# Amino acid changes in a nanobody designed against an Anisakis simplex protein

The target is a SERPIN domain-containing protein from Anisakis simplex, and the sequence shown may be one domain of it.

Target sequence: MELKSVARRFGEFYSGDCDHSTGLAAIKTLMKCIEDSKATTVNELTDELKNVEKEMFTTDYSFTTIRSASELFLRFVHSINLIYVSTLSS

Starting nanobody, numbered sequentially along the chain: QVQLQESGGGLVQAGGSLRLSCAASGNIDSIDFMGWYRQAPGKERELVAGIFSNGRALYADSVKGRFTISRDNAKNTVYLQMNSLKPEDTAVYYCAVIFLSEYGYGGPYRYWGQGTQVTVSS

The predicted pose of the binder on its target:
């Protein structure tokens, strides 16, 4: 079990293609996890991605930027389902 | 500006097949997700099938095994092959694209097509 694979992917993006942009690295990490998922339904995918989000918060990189990327990612997932988090409208 | 051009809808007998296409154009570098949604009268719009840029597909339970989505990334075009059609599949089908901005955490941005009618007669 690779409990740290999310953090490793993030570090690779951060140092590589994302040129030390924490926010871009977080977004690319989350998108890569979607692409690598074996889920076949939206519900399965959503459940897996919540676990990825939790693991993103365990990294040593900028907490504020990772939180912002994670919130964007959650909106992306909900946009696929046509479920937009109504907390923005309250 | 993003434009979506849908085609392929129409009238078909139950058990028949249709193929929908949707081409995206305009001011986008890449599309993270392309999908087909449908809305029958009096019902909410629902995801039918979607596909990520790497070709990974998702399906609603009601269409899995009957519908196949595919994507041509070079053309930013998505196709929906609909087989074994049932009267319950009658709806307006909408193409959508979703992408994230790599700068400033913008998005998600979603754009809709105008819709194409699919009518399945018994």
């Amino acid at each position: 079990m690779e409990l740290k694979s999310v953090a490793r992917r993030f570090g690779e993006f951060y140092s590589g293609d994302c040129d030390h942009s924490t926010g871009l690295a977080a977004i690319k990490t989350l998108m890569k996890c979607i692409e690598d998922s074996k889920a076949t339904t939206v519900n399965e995918l959503t459940d897996e991605l919540k676990n990825v989000e939790k693991e993103m918060f365990t990294t040593d990189y900028s907490f504020t930027t990772i939180r912002s990327a994670s919130e964007l990612f959650l909106r992306f997932v909900h946009s696929i389902n046509l479920i937009y988090v109504s907390t923005l409208s309250s | 500006q993003v434009q979506l051009q849908e085609s392929g809808g129409g009238l078909v007998q139950a058990g028949g097949s249709l193929r929908l296409s949707c081409a995206a154009s305009g001011n986008i570098d890449s599309i993270d997700f392309m999908g087909w949604y449908r809305q029958a009268p009096g019902k909410e719009r629902e995801l039918v099938a979607g596909i990520f840029s790497n070709g990974r597909a998702l399906y609603a339970d009601s269409v899995k095994g009957r519908f196949t989505i595919s994507r041509d990334n070079a053309k930013n075009t998505v196709y929906l092959q609909m087989n074994s059609l049932k009267p319950e599949d009658t709806a307006v089908y909408y193409c959508a694209v979703i992408f994230l901005s790599e700068y400033g955490y913008g998005g998600p941005y979603r754009y809709w097509g105008q819709g194409t009618q699919v009518t399945v007669s018994s």

Every structure described here, and every gain, loss or tie, is a computational estimate rather than a measurement.

1. The change Phe52Trp, in CDR2 of the nanobody, has a strongly negative predicted effect. In the parent sequence, Phe52 lies against Ile34, Phe76 and Ile80, a hydrophobic patch spanning two target helices. The mutant cannot be placed reliably on the target. Tryptophan is also aromatic, but its larger ring system may fit this patch less well.

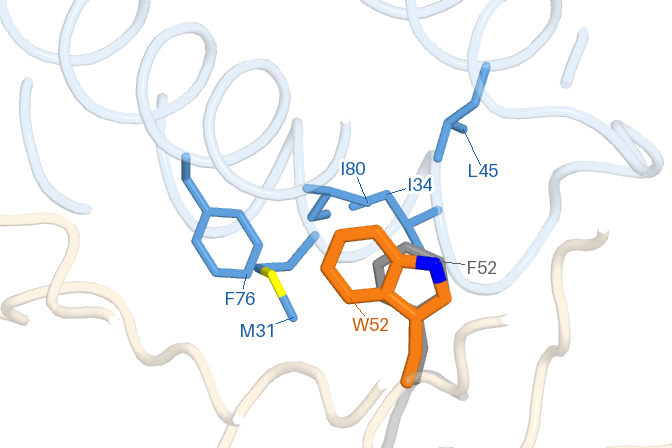
Phe52Trp near target Ile34, Phe76 and Ile80, with the old side chain in gray, the new one in orange and target residues in blue. Only one of the repeated predictions is pictured each time, with dashes for its possible hydrogen bonds; the text follows the consensus of the predictions, so the two can differ.

2. A mutant combining Phe33Thr in CDR1 with Leu100Ile in CDR3 falls far behind in the prediction. Phe33 normally covers target Phe76 and Ile80, while Leu100 touches target Met31, Leu72 and Phe76. No dependable binding position emerges. Threonine offers much less nonpolar surface, and isoleucine branches closer to the backbone than leucine, so either could disturb the packing around Phe76.

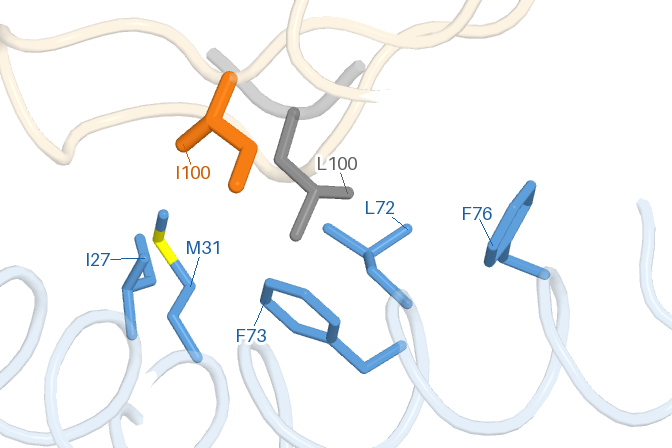
Leu100Ile beside target Met31, Leu72 and Phe76.

3. Together, Arg56Thr in CDR2 and Pro108Met in CDR3 are predicted to strengthen binding. Arg56 rests on target Glu35 and hydrogen-bonds to the backbone of target Ser37 and Ala39, whereas the shorter Thr56 bonds to the backbone of target Ile34. Pro108 touches target Arg75 and Phe76; the flexible Met108 touches Phe76 and Ser79.

Elsewhere, nanobody Leu47 and Tyr103 gain contact with target Ile80 and Ile27, respectively, and nanobody Tyr59 forms a backbone-to-backbone hydrogen bond with target Thr40. Nanobody Asp32, Ser53 and Ile98 lose their respective contacts with target Met31, Glu35 and Ser79. The interface seems to settle differently, though neither change can be credited alone. This mutant becomes the parent sequence.

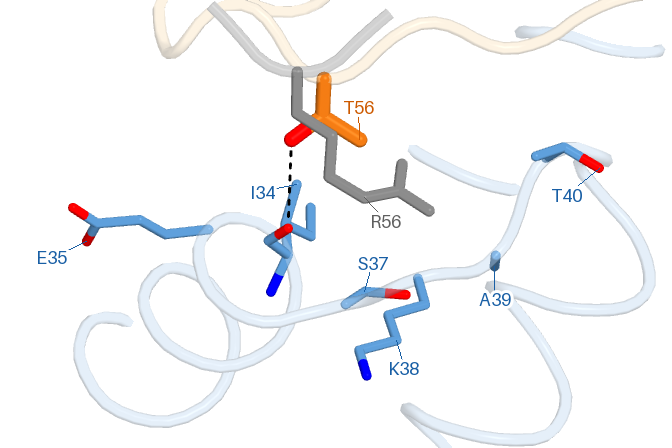
Arg56Thr beside target Ile34, Glu35, Ser37 and Ala39.

4. With Leu100Phe, the nanobody is expected to be a much weaker binder. Leu100 of CDR3 sits against target Phe76 in the parent sequence, but the mutant has no well-defined position on the target. Phenylalanine preserves the hydrophobic character, so the likely difficulty is the size and flat shape of its ring.

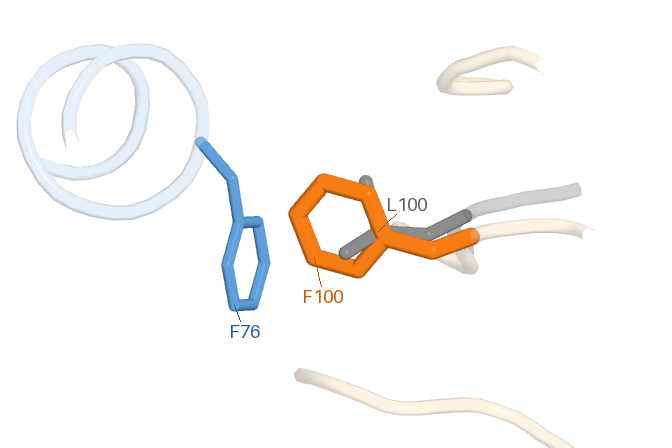
Leu100Phe near target Phe76, with the mutant superimposed on the parent complex.

5. The CDR3 mutant Gly104Lys underperforms in silico. Gly104 only grazes target Leu72, and the lysine finds no lasting partner. Its neighbors also lose contacts: Tyr103 with target Lys28 and Met31, and Tyr105 with target Ile27. Glycine permits backbone angles that other residues resist, and may let the loop present both tyrosines to the target helix.

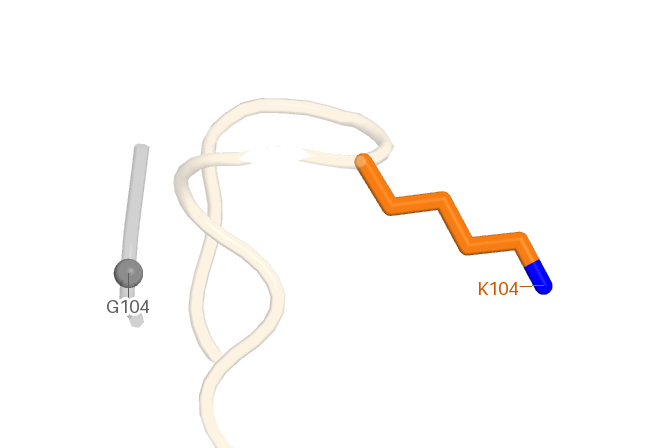
Gly104Lys, with the parent nanobody superimposed on the mutant complex and no target residue near enough to draw.

6. Leu58Ser, in CDR2, is predicted to weaken binding greatly. The leucine lies across target Thr40, Thr41 and Val42, where a loop runs into a helix. With serine, the model finds no convincing arrangement of the complex. A small polar side chain probably cannot replace the nonpolar surface that leucine presents to the valine and the threonine methyl groups.

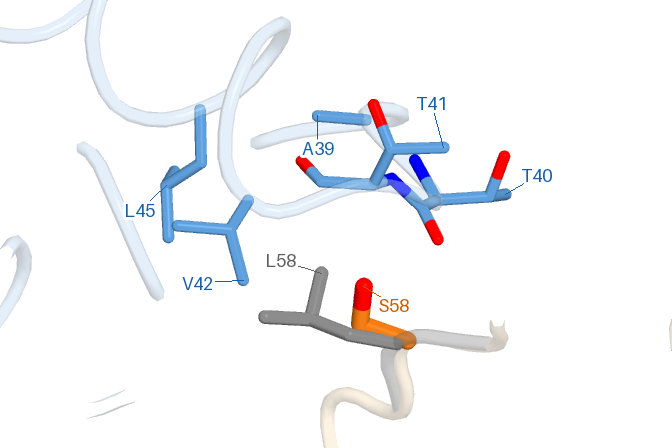
Leu58Ser near target Thr40, Thr41 and Val42, with the mutant superimposed on the parent complex.

7. When Leu58Ser and Leu100Phe are combined, the predicted effect is strongly negative. The parent's leucines touch separate places on the target, Thr40 to Val42 and Phe76, and the mutant again lacks a reliable placement. Each change is unfavorable alone, and nothing suggests that one compensates for the other.

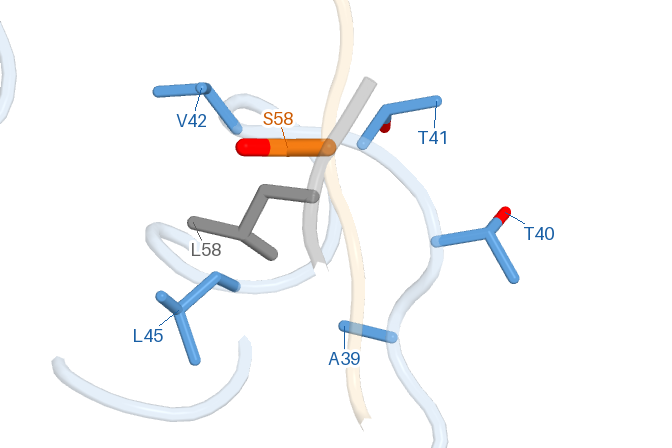
Leu58Ser in the double mutant, beside target Thr40, Thr41 and Val42.

8. The CDR2 mutant Asn54Ser comes out far ahead in the prediction. Both asparagine and serine rest against target Glu35, so the contacts do not explain the gain. One possibility is that a smaller polar residue fits more comfortably beside the glutamate or better suits the turn of the loop. Ser54 joins Thr56 and Met108 in the parent sequence.

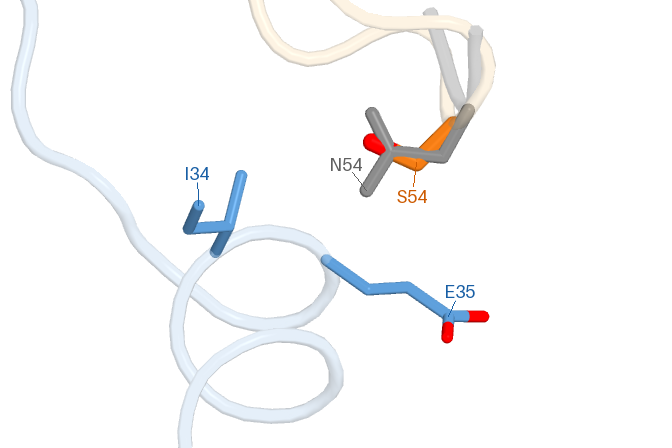
Asn54Ser beside target Ile34 and Glu35.

9. Pairing Leu58Gln in CDR2 with Arg110Tyr in CDR3 gives a mutant that underperforms by a wide margin in silico. Leu58 now covers target Leu45 as well as Thr40, Thr41 and Val42, while Arg110 lies against target Ser79 and hydrogen-bonds to its side chain and backbone. The mutant docks differently, with Gln58 bonding to the backbone of target Ile34 and Glu35, and Tyr110 touching target Phe76 and Ile80. These new contacts apparently do not make up for the original arrangement, although either change could cause the shift.

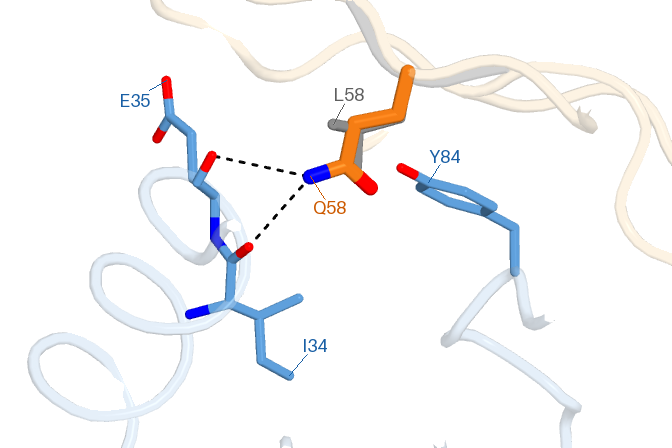
Leu58Gln near target Ile34, Glu35 and Tyr84, with the parent nanobody superimposed on the mutant complex.

10. Thr56Ile is expected to make the nanobody a weaker binder. Thr56 of CDR2 both touches target Ile34 and hydrogen-bonds to its backbone, whereas Ile56 simply leans on target Glu35. The two side chains branch alike, but isoleucine has no hydroxyl group. Trading a hydrogen bond for nonpolar contact beside a charged residue plausibly accounts for the decline.

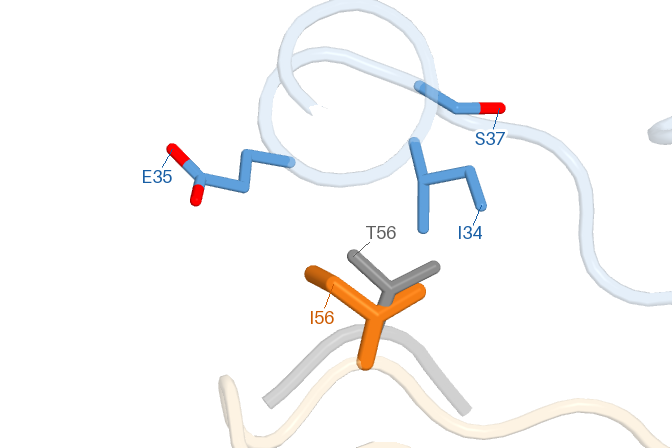
Thr56Ile beside target Ile34, Glu35 and Ser37.

11. For Leu58Asp, the predicted effect is negative and large. Leucine's packing against target Thr40, Thr41, Val42 and Leu45 gives way to a complex that cannot be modelled with confidence. Burying a carboxylate on this surface would be costly. Serine, glutamine and aspartate all appear in mutants that fare poorly, which suggests that position 58 needs a hydrophobic side chain.

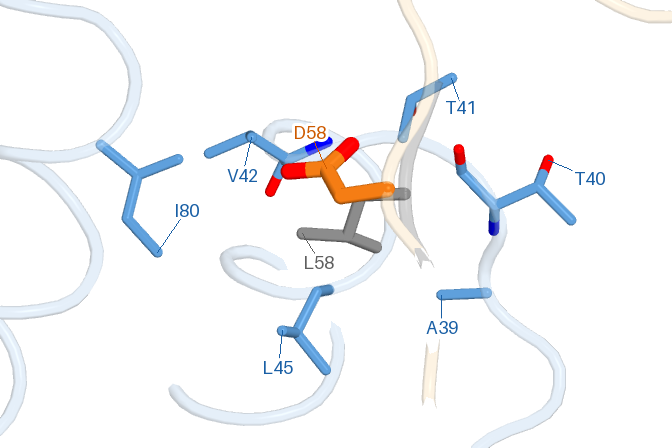
Leu58Asp near target Thr40, Thr41, Val42 and Leu45, with the mutant superimposed on the parent complex.

12. The CDR3 change Tyr109Asn leaves the nanobody far behind in the prediction. Neither residue touches the target consistently, so direct contacts offer no explanation. The tyrosine ring may instead support the loop from within the nanobody, holding its neighbors Met108 and Arg110 in place.

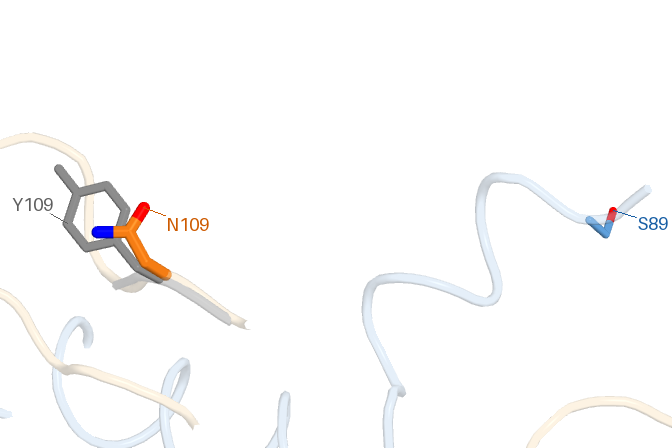
Tyr109Asn, with target Ser89 nearby.

13. Gly107Ser, also in CDR3, is predicted to weaken binding sharply. Gly107 has no persistent target contact in the current parent sequence, yet the mutant's placement becomes uncertain. With no direct interaction to lose, the cause may be a loop conformation that requires glycine's flexibility or lack of a side chain.

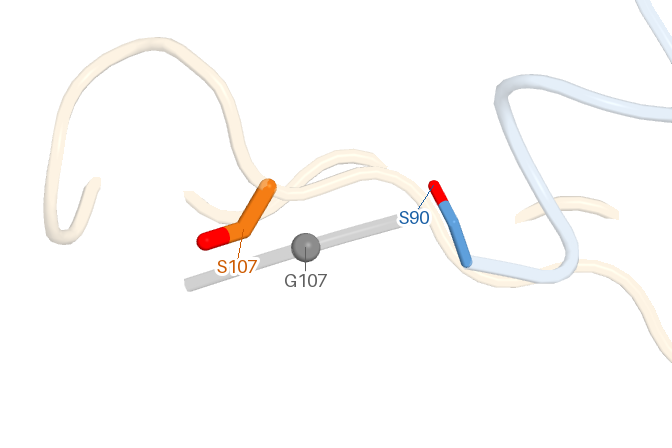
Gly107Ser, with target Ser90 nearby.

14. The CDR2 double mutant Phe52Trp and Ser54Thr greatly underperforms its parent in silico. Trp52 retains the contacts of phenylalanine with target Ile34, Leu45, Phe76 and Ile80, and Thr54 still touches target Glu35. The losses lie elsewhere: nanobody Phe33 leaves target Phe76, and framework residues Tyr37 and Arg45 no longer pack against target Leu82. The added bulk may prevent the rest of the nanobody from seating closely. Tryptophan is a suspect, given the first mutant, but threonine's share is unknown.

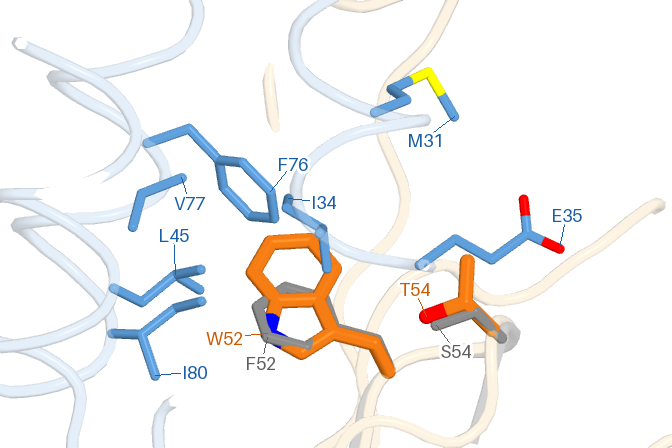
Phe52Trp and Ser54Thr near target Ile34, Glu35, Leu45, Phe76 and Ile80.

15. With Tyr105Met in CDR3, the mutant comes out behind in the prediction. Tyr105 bridges Ile27 and Leu72, which belong to different target helices, while methionine reaches only Leu72. A broad, rigid ring seems better able to span this surface than a narrow, flexible chain.

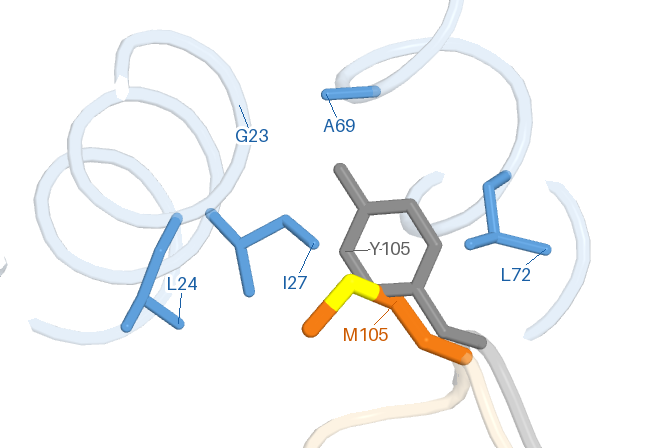
Tyr105Met beside target Ile27 and Leu72.

16. The predicted effect of Tyr59Leu, in CDR2, is essentially neutral. Both residues form the same backbone-to-backbone hydrogen bond with target Thr40, which probably explains why the side chain can be exchanged. Nanobody Met108 gains contacts with target Arg75 and Leu88, but these bring no clear advantage. The parent sequence keeps Tyr59.

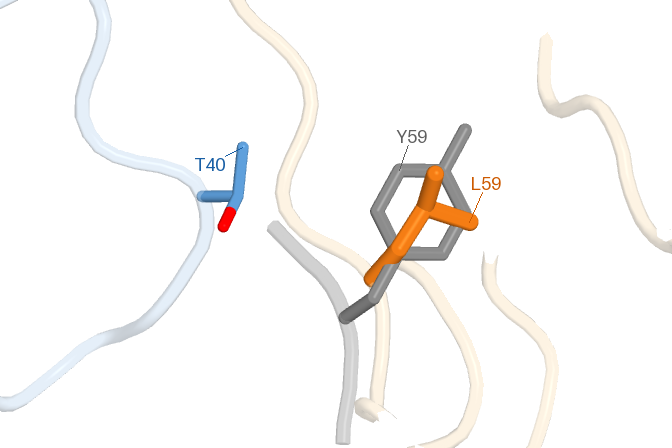
Tyr59Leu beside target Thr40.

The best design overall is the mutant from step 8, which carries Asn54Ser, Arg56Thr and Pro108Met. It is expected to be a much stronger binder than the starting nanobody, and its interface is modelled with confidence.

Final sequence: QVQLQESGGGLVQAGGSLRLSCAASGNIDSIDFMGWYRQAPGKERELVAGIFSSGTALYADSVKGRFTISRDNAKNTVYLQMNSLKPEDTAVYYCAVIFLSEYGYGGMYRYWGQGTQVTVSS

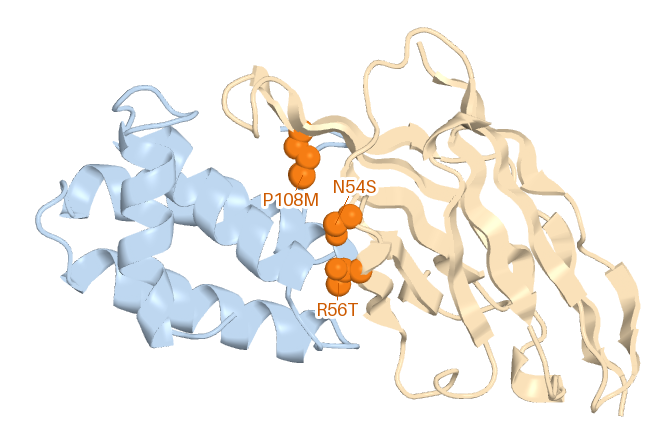
The whole final complex, with the target in pale blue, the nanobody in pale orange and the side chains that differ from the start as orange spheres.

For this target, the predictions favor a hydrophobic core fitted around its Phe76 and Ile80, supplied by nanobody Phe33, Leu47, Phe52, Ile98, Leu100 and Met108. Larger aromatic replacements at positions 52 and 100 are disfavored. On one flank, nanobody Leu58 covers target Thr40, Thr41, Val42 and Leu45, and polar or charged residues are best avoided there. On another, the rings of nanobody Tyr103 and Tyr105 cover the surface around target Ile27, while framework Tyr37, Arg45 and Trp112 meet target Leu82.

Around this core, the predictions favor a small serine at position 54 beside target Glu35 and a hydrogen-bonding threonine at position 56 beside target Ile34. The best design also keeps the hydrogen bonds of nanobody Arg110 to target Ser79, and the backbone bond from position 59 to target Thr40, which tyrosine and leucine provide equally well. Finally, the predictions favor preserving nanobody Gly104, Gly107 and Tyr109, which have little or no contact with the target but may give CDR3 the shape it needs.